Scientist: The target is a C_GCAxxG_C_C family protein from Geobacteraceae: MSRIQAEQLALAHSESGLHCAESVASAITKLFCPDQAGIVCRMATGFGGGLAGSRQEACGALTGGVLAIGLLCGRTTPEQDRETAYRISTAYRERFMARFGASICQTLRDGFTTDDTRTACRSLTAEAAGMLYDLLQEHGYAVNRF

The starting design is a 71-residue minibinder: NSEEEAEEALEEYLEYYKENVDEFREEGLSNVDLRLEFMDELEDLEPMFEDEEEFDEFIKEAMAEVAKVLQ

In silico complex, binder last:
């Protein structure tokens, strides 16, 4: 298993008609926690297009990935560990910023050098899923497809 | 030659999916599920490539082809 699987799976989700947040969250969940079918995708829908299509907030590829991180290592009580989720989410954001230079949807779109912004967003979304795949592997999470 | 064998296997995999897509849909399998299964089958071909970059390019091309087959 390699990061290309996460990239291709995110691309498959986006090509089926899902937005960036749904695509990253679903791709990662299918690889690391497949029994959570559907729920993470539903939670991700409103984050699409820089929050509900407004383009004014964080890119959905980033927020969808953070939802997947929460699924894998989040908490339900204040006594449980918060820092693992914060550490991985911080590292993900840092790699995202290093690669793309911005986190806000409209700012990312303004930076595209092609007039085919849909394809550019899908490519960015696939790369983001690959980044998160690598981070999860580095933090000891194993692919769990069954 | 190993790359020739991988391309022949790819052609057989693509034909299988093309011939069976209607049955898969009747069984309720989504296009995403089928693309994931197809990608898993392609992983068996990795030893036929000398480096990871060549295999990654093969994966990208094969996945684009199966997406067309499953339309």
């Amino acid at each position: 298993m390699s990061r290309i699987q996460a990239e291709q799976l995110a691309l498959a989700h986006s090509e089926s008609g899902l937005h960036c947040a749904e695509s990253v969250a679903s791709a990662i969940t299918k690889l690391f926690c497949p029994d959570q079918a559907g729920i993470v995708c539903r939670m991700a829908t409103g984050f699409g297009g820089g929050l509900a299509g407004s383009r004014q907030e964080a890119c959905g590829a980033l927020t969808g990935g953070v939802l997947a991180i929460g699924l894998l290592c989040g908490r339900t009580t204040p006594e449980q560990d918060r820092e693992t989720a914060y550490r991985i989410s911080t590292a993900y954001r840092e790699r995202f910023m290093a690669r793309f230079g911005a986190s806000i949807c409209q700012t990312l779109r303004d930076g595209f050098t092609t007039d085919d912004t849909r394809t550019a967003c899908r490519s960015l979304t696939a790369e983001a899923a690959g980044m998160l795949y690598d981070l999860l592997q580095e933090h000891g999470y194993a692919v769990n497809r069954f | 030659n190993s790359e020739e064998e991988a391309e022949e296997a790819l052609e057989e995999y693509l034909e299988y999916y093309k011939e069976n897509v209607d049955e898969f849909r009747e069984e309720g399998l989504s296009n995403v599920d089928l693309r994931l299964e197809f990608m898993d089958e392609l992983e068996d071909l990795e030893p036929m490539f000398e480096d990871e970059e060549e295999f990654d390019e093969f994966i990208k091309e094969a996945m684009a082809e199966v997406a067309k087959v499953l339309q």

Where do they meet?

Colleague: On binder helix 2, V32, R35, L36 and M39 rest against target H13, A12, L9 and Q5 respectively, while D33, R35 and D40 form salt bridges with target K30, E15 and R145. On helix 3, D56, I59 and K60 gather around target I4, and M63 meets target Q8. All structures and outcomes here are computed predictions, untested by experiment.

Scientist: With the start as our working design, is the D33N mutant a better binder?

Colleague: No, it's predicted to be poorer. Asparagine keeps aspartate's size but lacks the charge that pairs with target K30. That may explain the loss, though the mutant has no reliable pose to inspect.

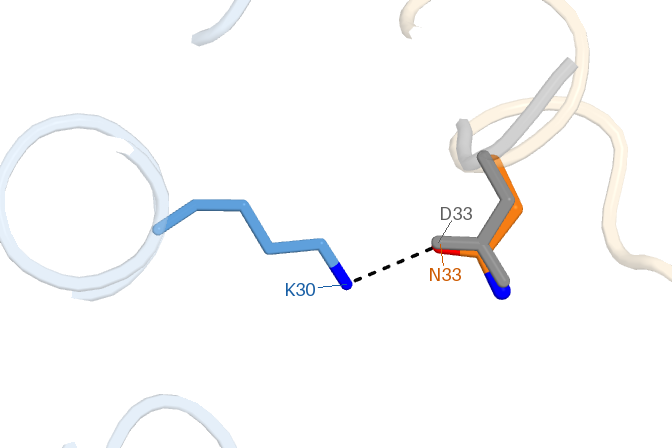
D33N beside target K30, with the old side chain gray, the new one orange and target residues blue. Dashes in these pictures mark polar contacts in a single prediction; the text counts only contacts that most of the models share.

Scientist: Would D33S+R35Y+D40T+E43Q hold the target more firmly?

Colleague: No, less firmly, by prediction. It removes the charged partners of target K30, E15 and R145, and neutralizes binder E43, which only grazes target Q5. Lost charge pairing is a plausible cause, but the placement is uncertain and no single mutation can be blamed.

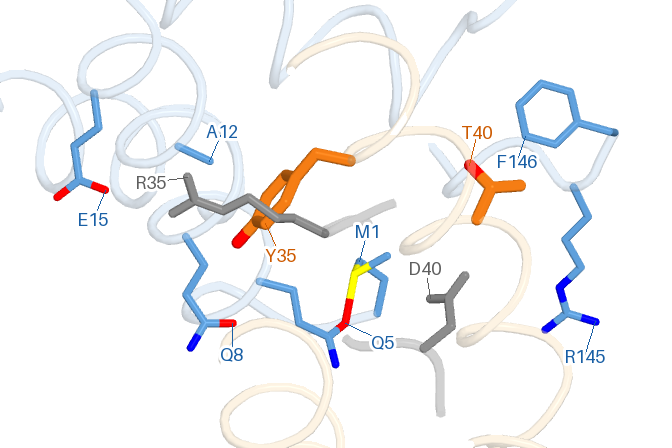
R35Y and D40T with target M1, Q5, Q8, A12, E15, R145 and F146.

Scientist: Would you keep K60R or drop it?

Colleague: Either way; predicted binding hardly shifts. Arginine preserves lysine's contact with target I4 and adds a salt bridge to target E7, perhaps gaining little because both charges must shed water. K60 stays.

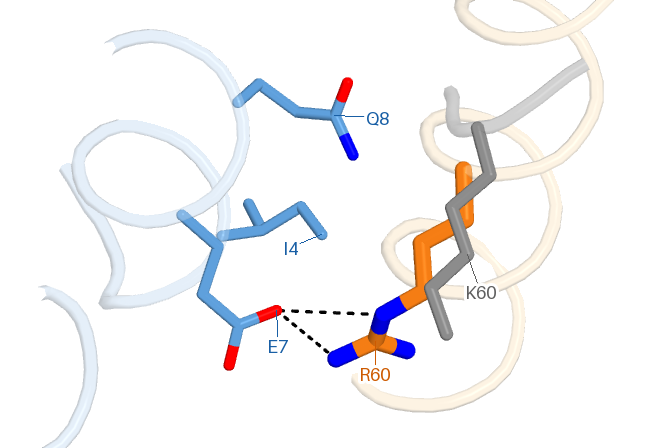
K60R with target I4, E7 and Q8.

Scientist: Suppose someone swaps in V32Q. Is that an upgrade?

Colleague: No, a predicted downgrade. Valine offers a compact, nonpolar surface to target H13. The longer, polar glutamine may fit that spot badly, although no dependable structure emerges to show it.

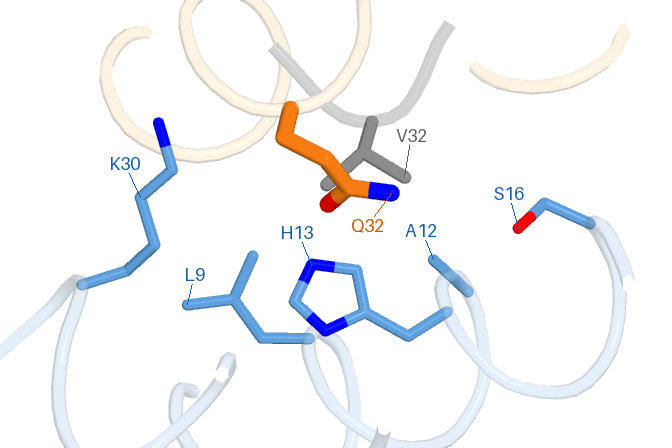
V32Q with target L9, A12, H13, S16 and K30.

Scientist: Does M39Q+D40E+I59T+M63T bind worse than the working design?

Colleague: Yes, it's expected to bind worse. Nonpolar side chains against target Q5, I4 and Q8 turn polar, and the acid facing target R145 lengthens. Reduced hydrophobic packing could be responsible, but the mutations come together and their new contacts are unclear.

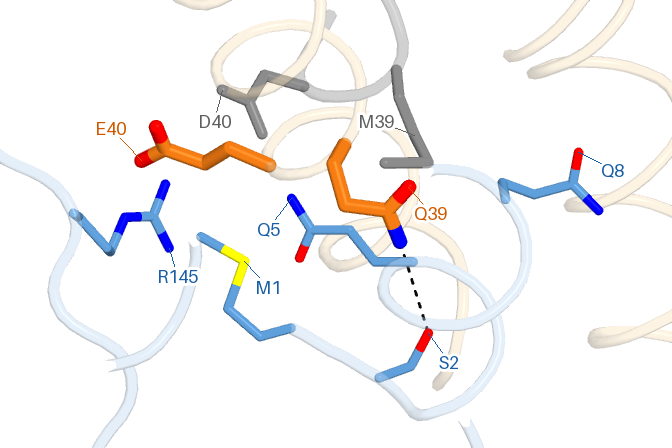
M39Q and D40E with target M1, S2, Q5, Q8 and R145.

Scientist: Is the E46R version a better binder?

Colleague: Yes, it's predicted to be better. The glutamate on helix 2 has no lasting contact with the target, whereas arginine hydrogen bonds to target Q5. Binder E43 also gains a hydrogen bond to the backbone of target M1. A long hydrogen bond donor seems to help secure the target's N-terminal end, and E46R joins the working design.

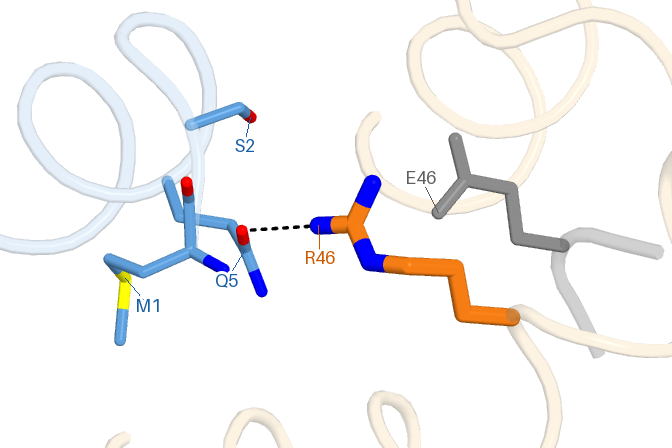
E46R with target M1, S2 and Q5.

Scientist: Would adding A67K make the grip firmer?

Colleague: No, the modelled grip is about as firm as before. Alanine, on helix 3, makes no consistent contact, while lysine reaches target E15, lying against it and forming a salt bridge. The contacts don't explain why that brings no benefit. The working design is unchanged.

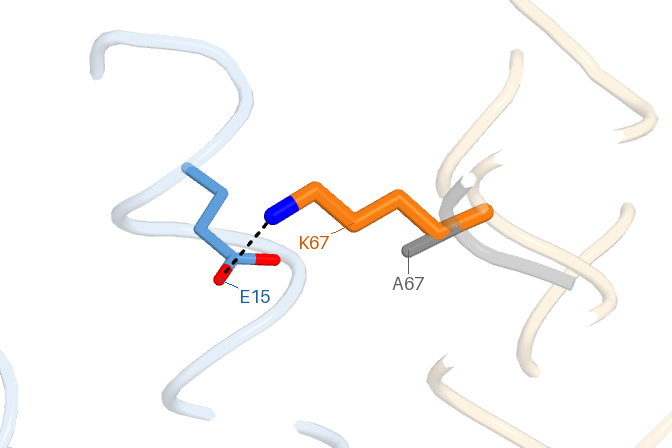
A67K with target E15.

Scientist: And L36E, keep or drop?

Colleague: Drop it; predicted binding suffers. Like leucine, glutamate touches target L9 and R145, and it adds salt bridges to target K30 and R145. Presumably those don't repay the cost of putting a charge against nonpolar target L9.

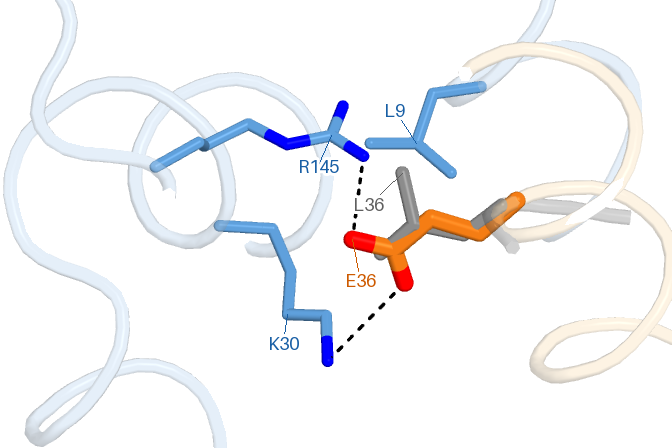
L36E with target L9, K30 and R145.

Scientist: Would D56Y be an upgrade?

Colleague: No, it's computed to be a downgrade. Tyrosine still meets target I4 but loses aspartate's hydrogen bond to target S2. Binder E43 also loses its hydrogen bonds to target M1 and Q5, and binder R46 its bond to that same Q5. This polar network apparently matters more than the contact binder M39 gains with target Q8.

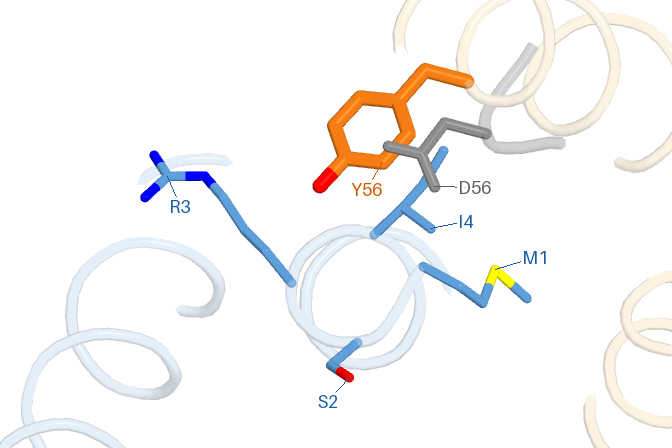
D56Y with target M1, S2, R3 and I4.

Scientist: Is the binder worse after D33L+L36F+E43K+D56Y?

Colleague: Yes, far worse in the prediction. The replaced residues supply the salt bridge to target K30, packing against target L9 and R145, and hydrogen bonds to target M1, S2 and Q5. D56Y is unfavorable alone, but without a credible pose I can't apportion the damage.

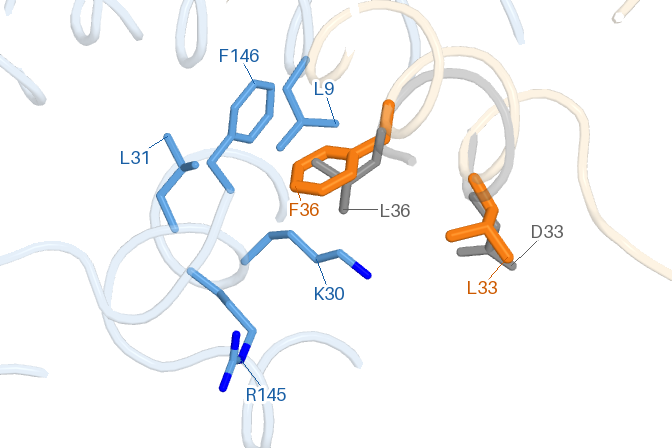
L36F and D33L with target L9, K30, L31, R145 and F146.

Scientist: Does M39L make a better binder?

Colleague: No, a poorer one, as modelled. Methionine lies against target M1 and Q5. Leucine retains only Q5, adding a hydrogen bond through its backbone. Binder R46 switches from target Q5 to S2, and binder E43 loses its bond to target M1. Branched leucine may lack methionine's flexible reach.

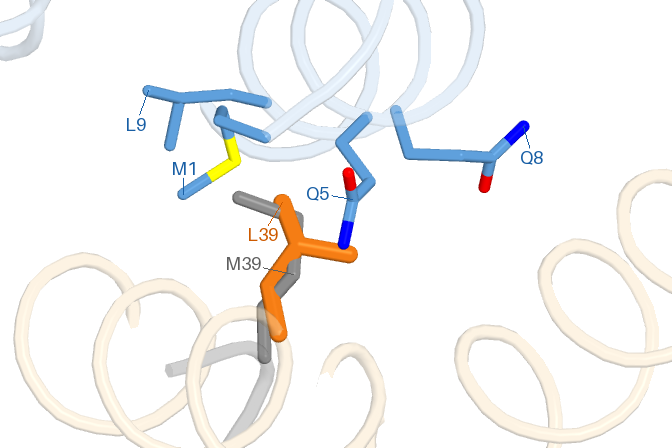
M39L with target M1, Q5, Q8 and L9.

Scientist: Would R35I+L36W+L42M+E43N hold on more firmly?

Colleague: Yes, more firmly, the prediction says, and the binder shifts position. Where leucine meets target L9 and R145, W36 spans target L9, K30, L31 and F146. I35 gives up arginine's salt bridge to target E15 but touches target A12 and H13. N43 keeps the hydrogen bond to target Q5 while losing that to M1, and binder position 42 still has no regular partner.

Elsewhere, binder N31 bonds to target S16 and V32 picks up target S26 and K30, while R46 and K60 release target Q5 and I4 respectively. Tryptophan's broad ring is a tempting explanation, but nothing isolates it. All four mutations enter the working design.

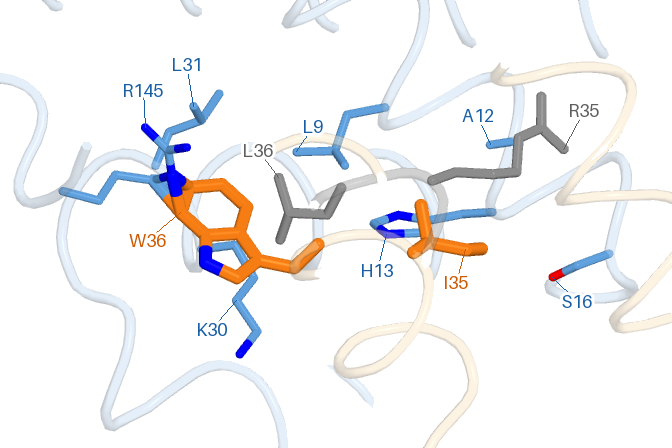
L36W and R35I with target L9, A12, H13, S16, K30, L31 and R145.

Scientist: On this background, would you keep A67K or drop it?

Colleague: Keep it; predicted binding improves. Alanine now sits against target A12 and E15, and lysine replaces that packing with a salt bridge to E15. Binder W36 gains contact with target H13 and A27, including a hydrogen bond to H13. Meanwhile, binder N31 lets go of target S16, and V32 of target H13 and S26. Lysine may help this time because, with binder R35 gone, target E15 needs a positive partner.

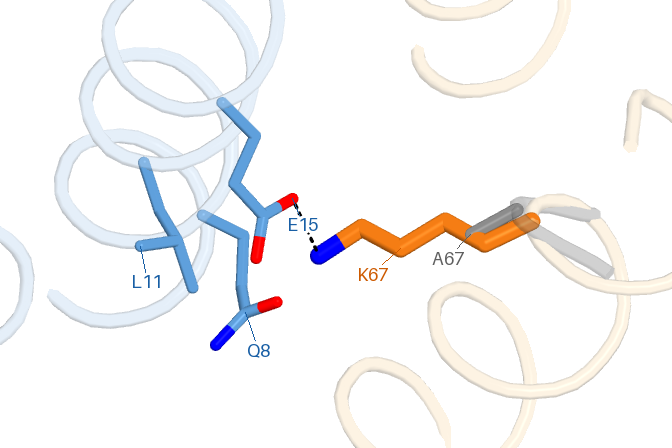
A67K with target Q8, L11 and E15, the old binder overlaid on the new pose.

Scientist: Suppose D40F goes in. Is that an upgrade?

Colleague: No, a large predicted downgrade. Aspartate pairs with target R145 and touches target F146. Phenylalanine lies against target M1, V143 and R145 but cannot form the salt bridge, and binder W36 loses target H13 and A27. Gains elsewhere, including a salt bridge from binder D33 to target K30, apparently can't compensate.

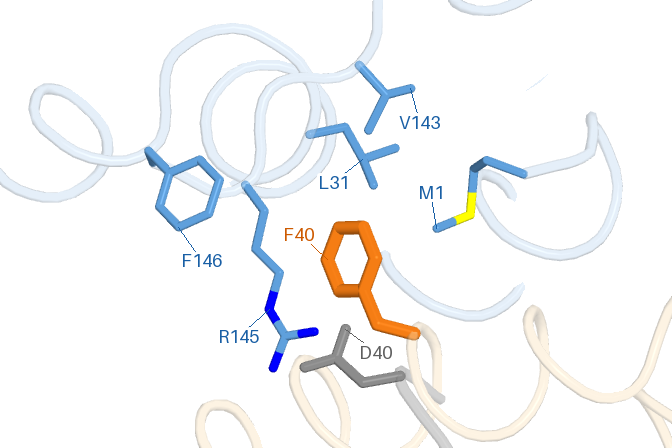
D40F with target M1, L31, V143, R145 and F146.

Scientist: Is D40W worse than the working design?

Colleague: Yes, it's expected to bind far worse. Tryptophan meets the same target residues as phenylalanine, with the same losses at binder positions 40 and 36, even though binder E37 now pairs with target R145. I infer that a bulky ring here both removes a well-placed charge and unsettles W36.

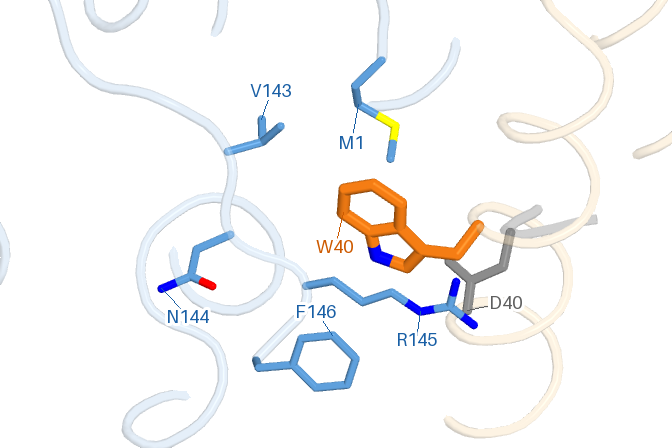
D40W with target M1, V143, N144, R145 and F146.

Scientist: Is the I35G mutant a better binder?

Colleague: No, it's predicted to be much poorer. Glycine removes the side chain resting on target A12 and tends to destabilize helices. Either could matter, and there is no trustworthy pose to tell them apart.

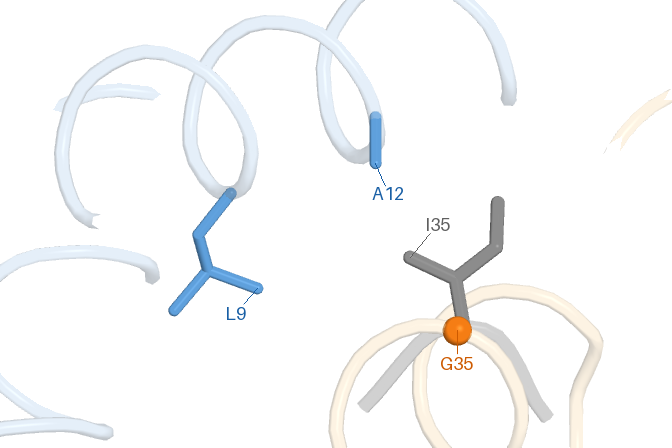
I35G with target L9 and A12.

Scientist: Which design is best overall?

Colleague: The one carrying R35I+L36W+L42M+E43N+E46R+A67K, predicted to bind far better than the start, with a confidently modelled interface: NSEEEAEEALEEYLEYYKENVDEFREEGLSNVDLIWEFMDEMNDLRPMFEDEEEFDEFIKEAMAEVKKVLQ

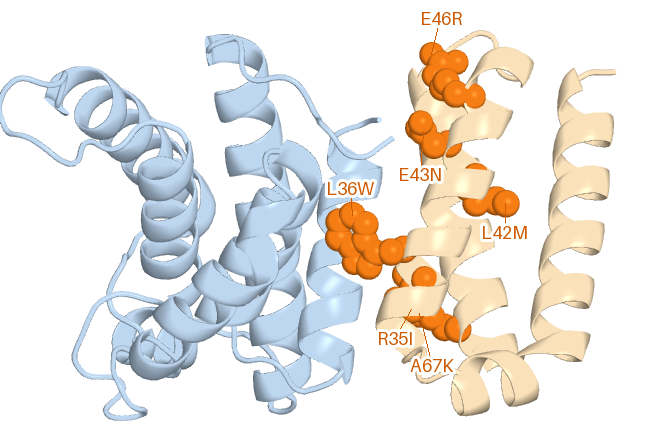
The final complex, with the target pale blue, the binder pale orange and side chains that differ from the start as orange spheres.

Scientist: So what does this target want from a binder?

Colleague: The predictions favor a hydrophobic center on helix 2: I35 against target A12, a broad aromatic W36 among target L9, H13, A27, L31 and F146, and a flexible M39 over target Q5 and L9. From helix 3, F55, I59, K60 and M63 cover target I4, Q5 and Q8. Around that, they favor an acidic D40 for target R145, a basic K67 for target E15 in the design lacking R35, and short polar side chains, N43 and D56, to hydrogen bond with target M1, S2 and Q5.

They disfavor glycine at binder position 35, glutamate at 36, leucine at 39 and bulky rings at 40 or 56, as well as V32Q and D33N in the starting design. An added salt bridge is no guarantee of better predicted binding, since its value seems to depend on its surroundings and on what it replaces.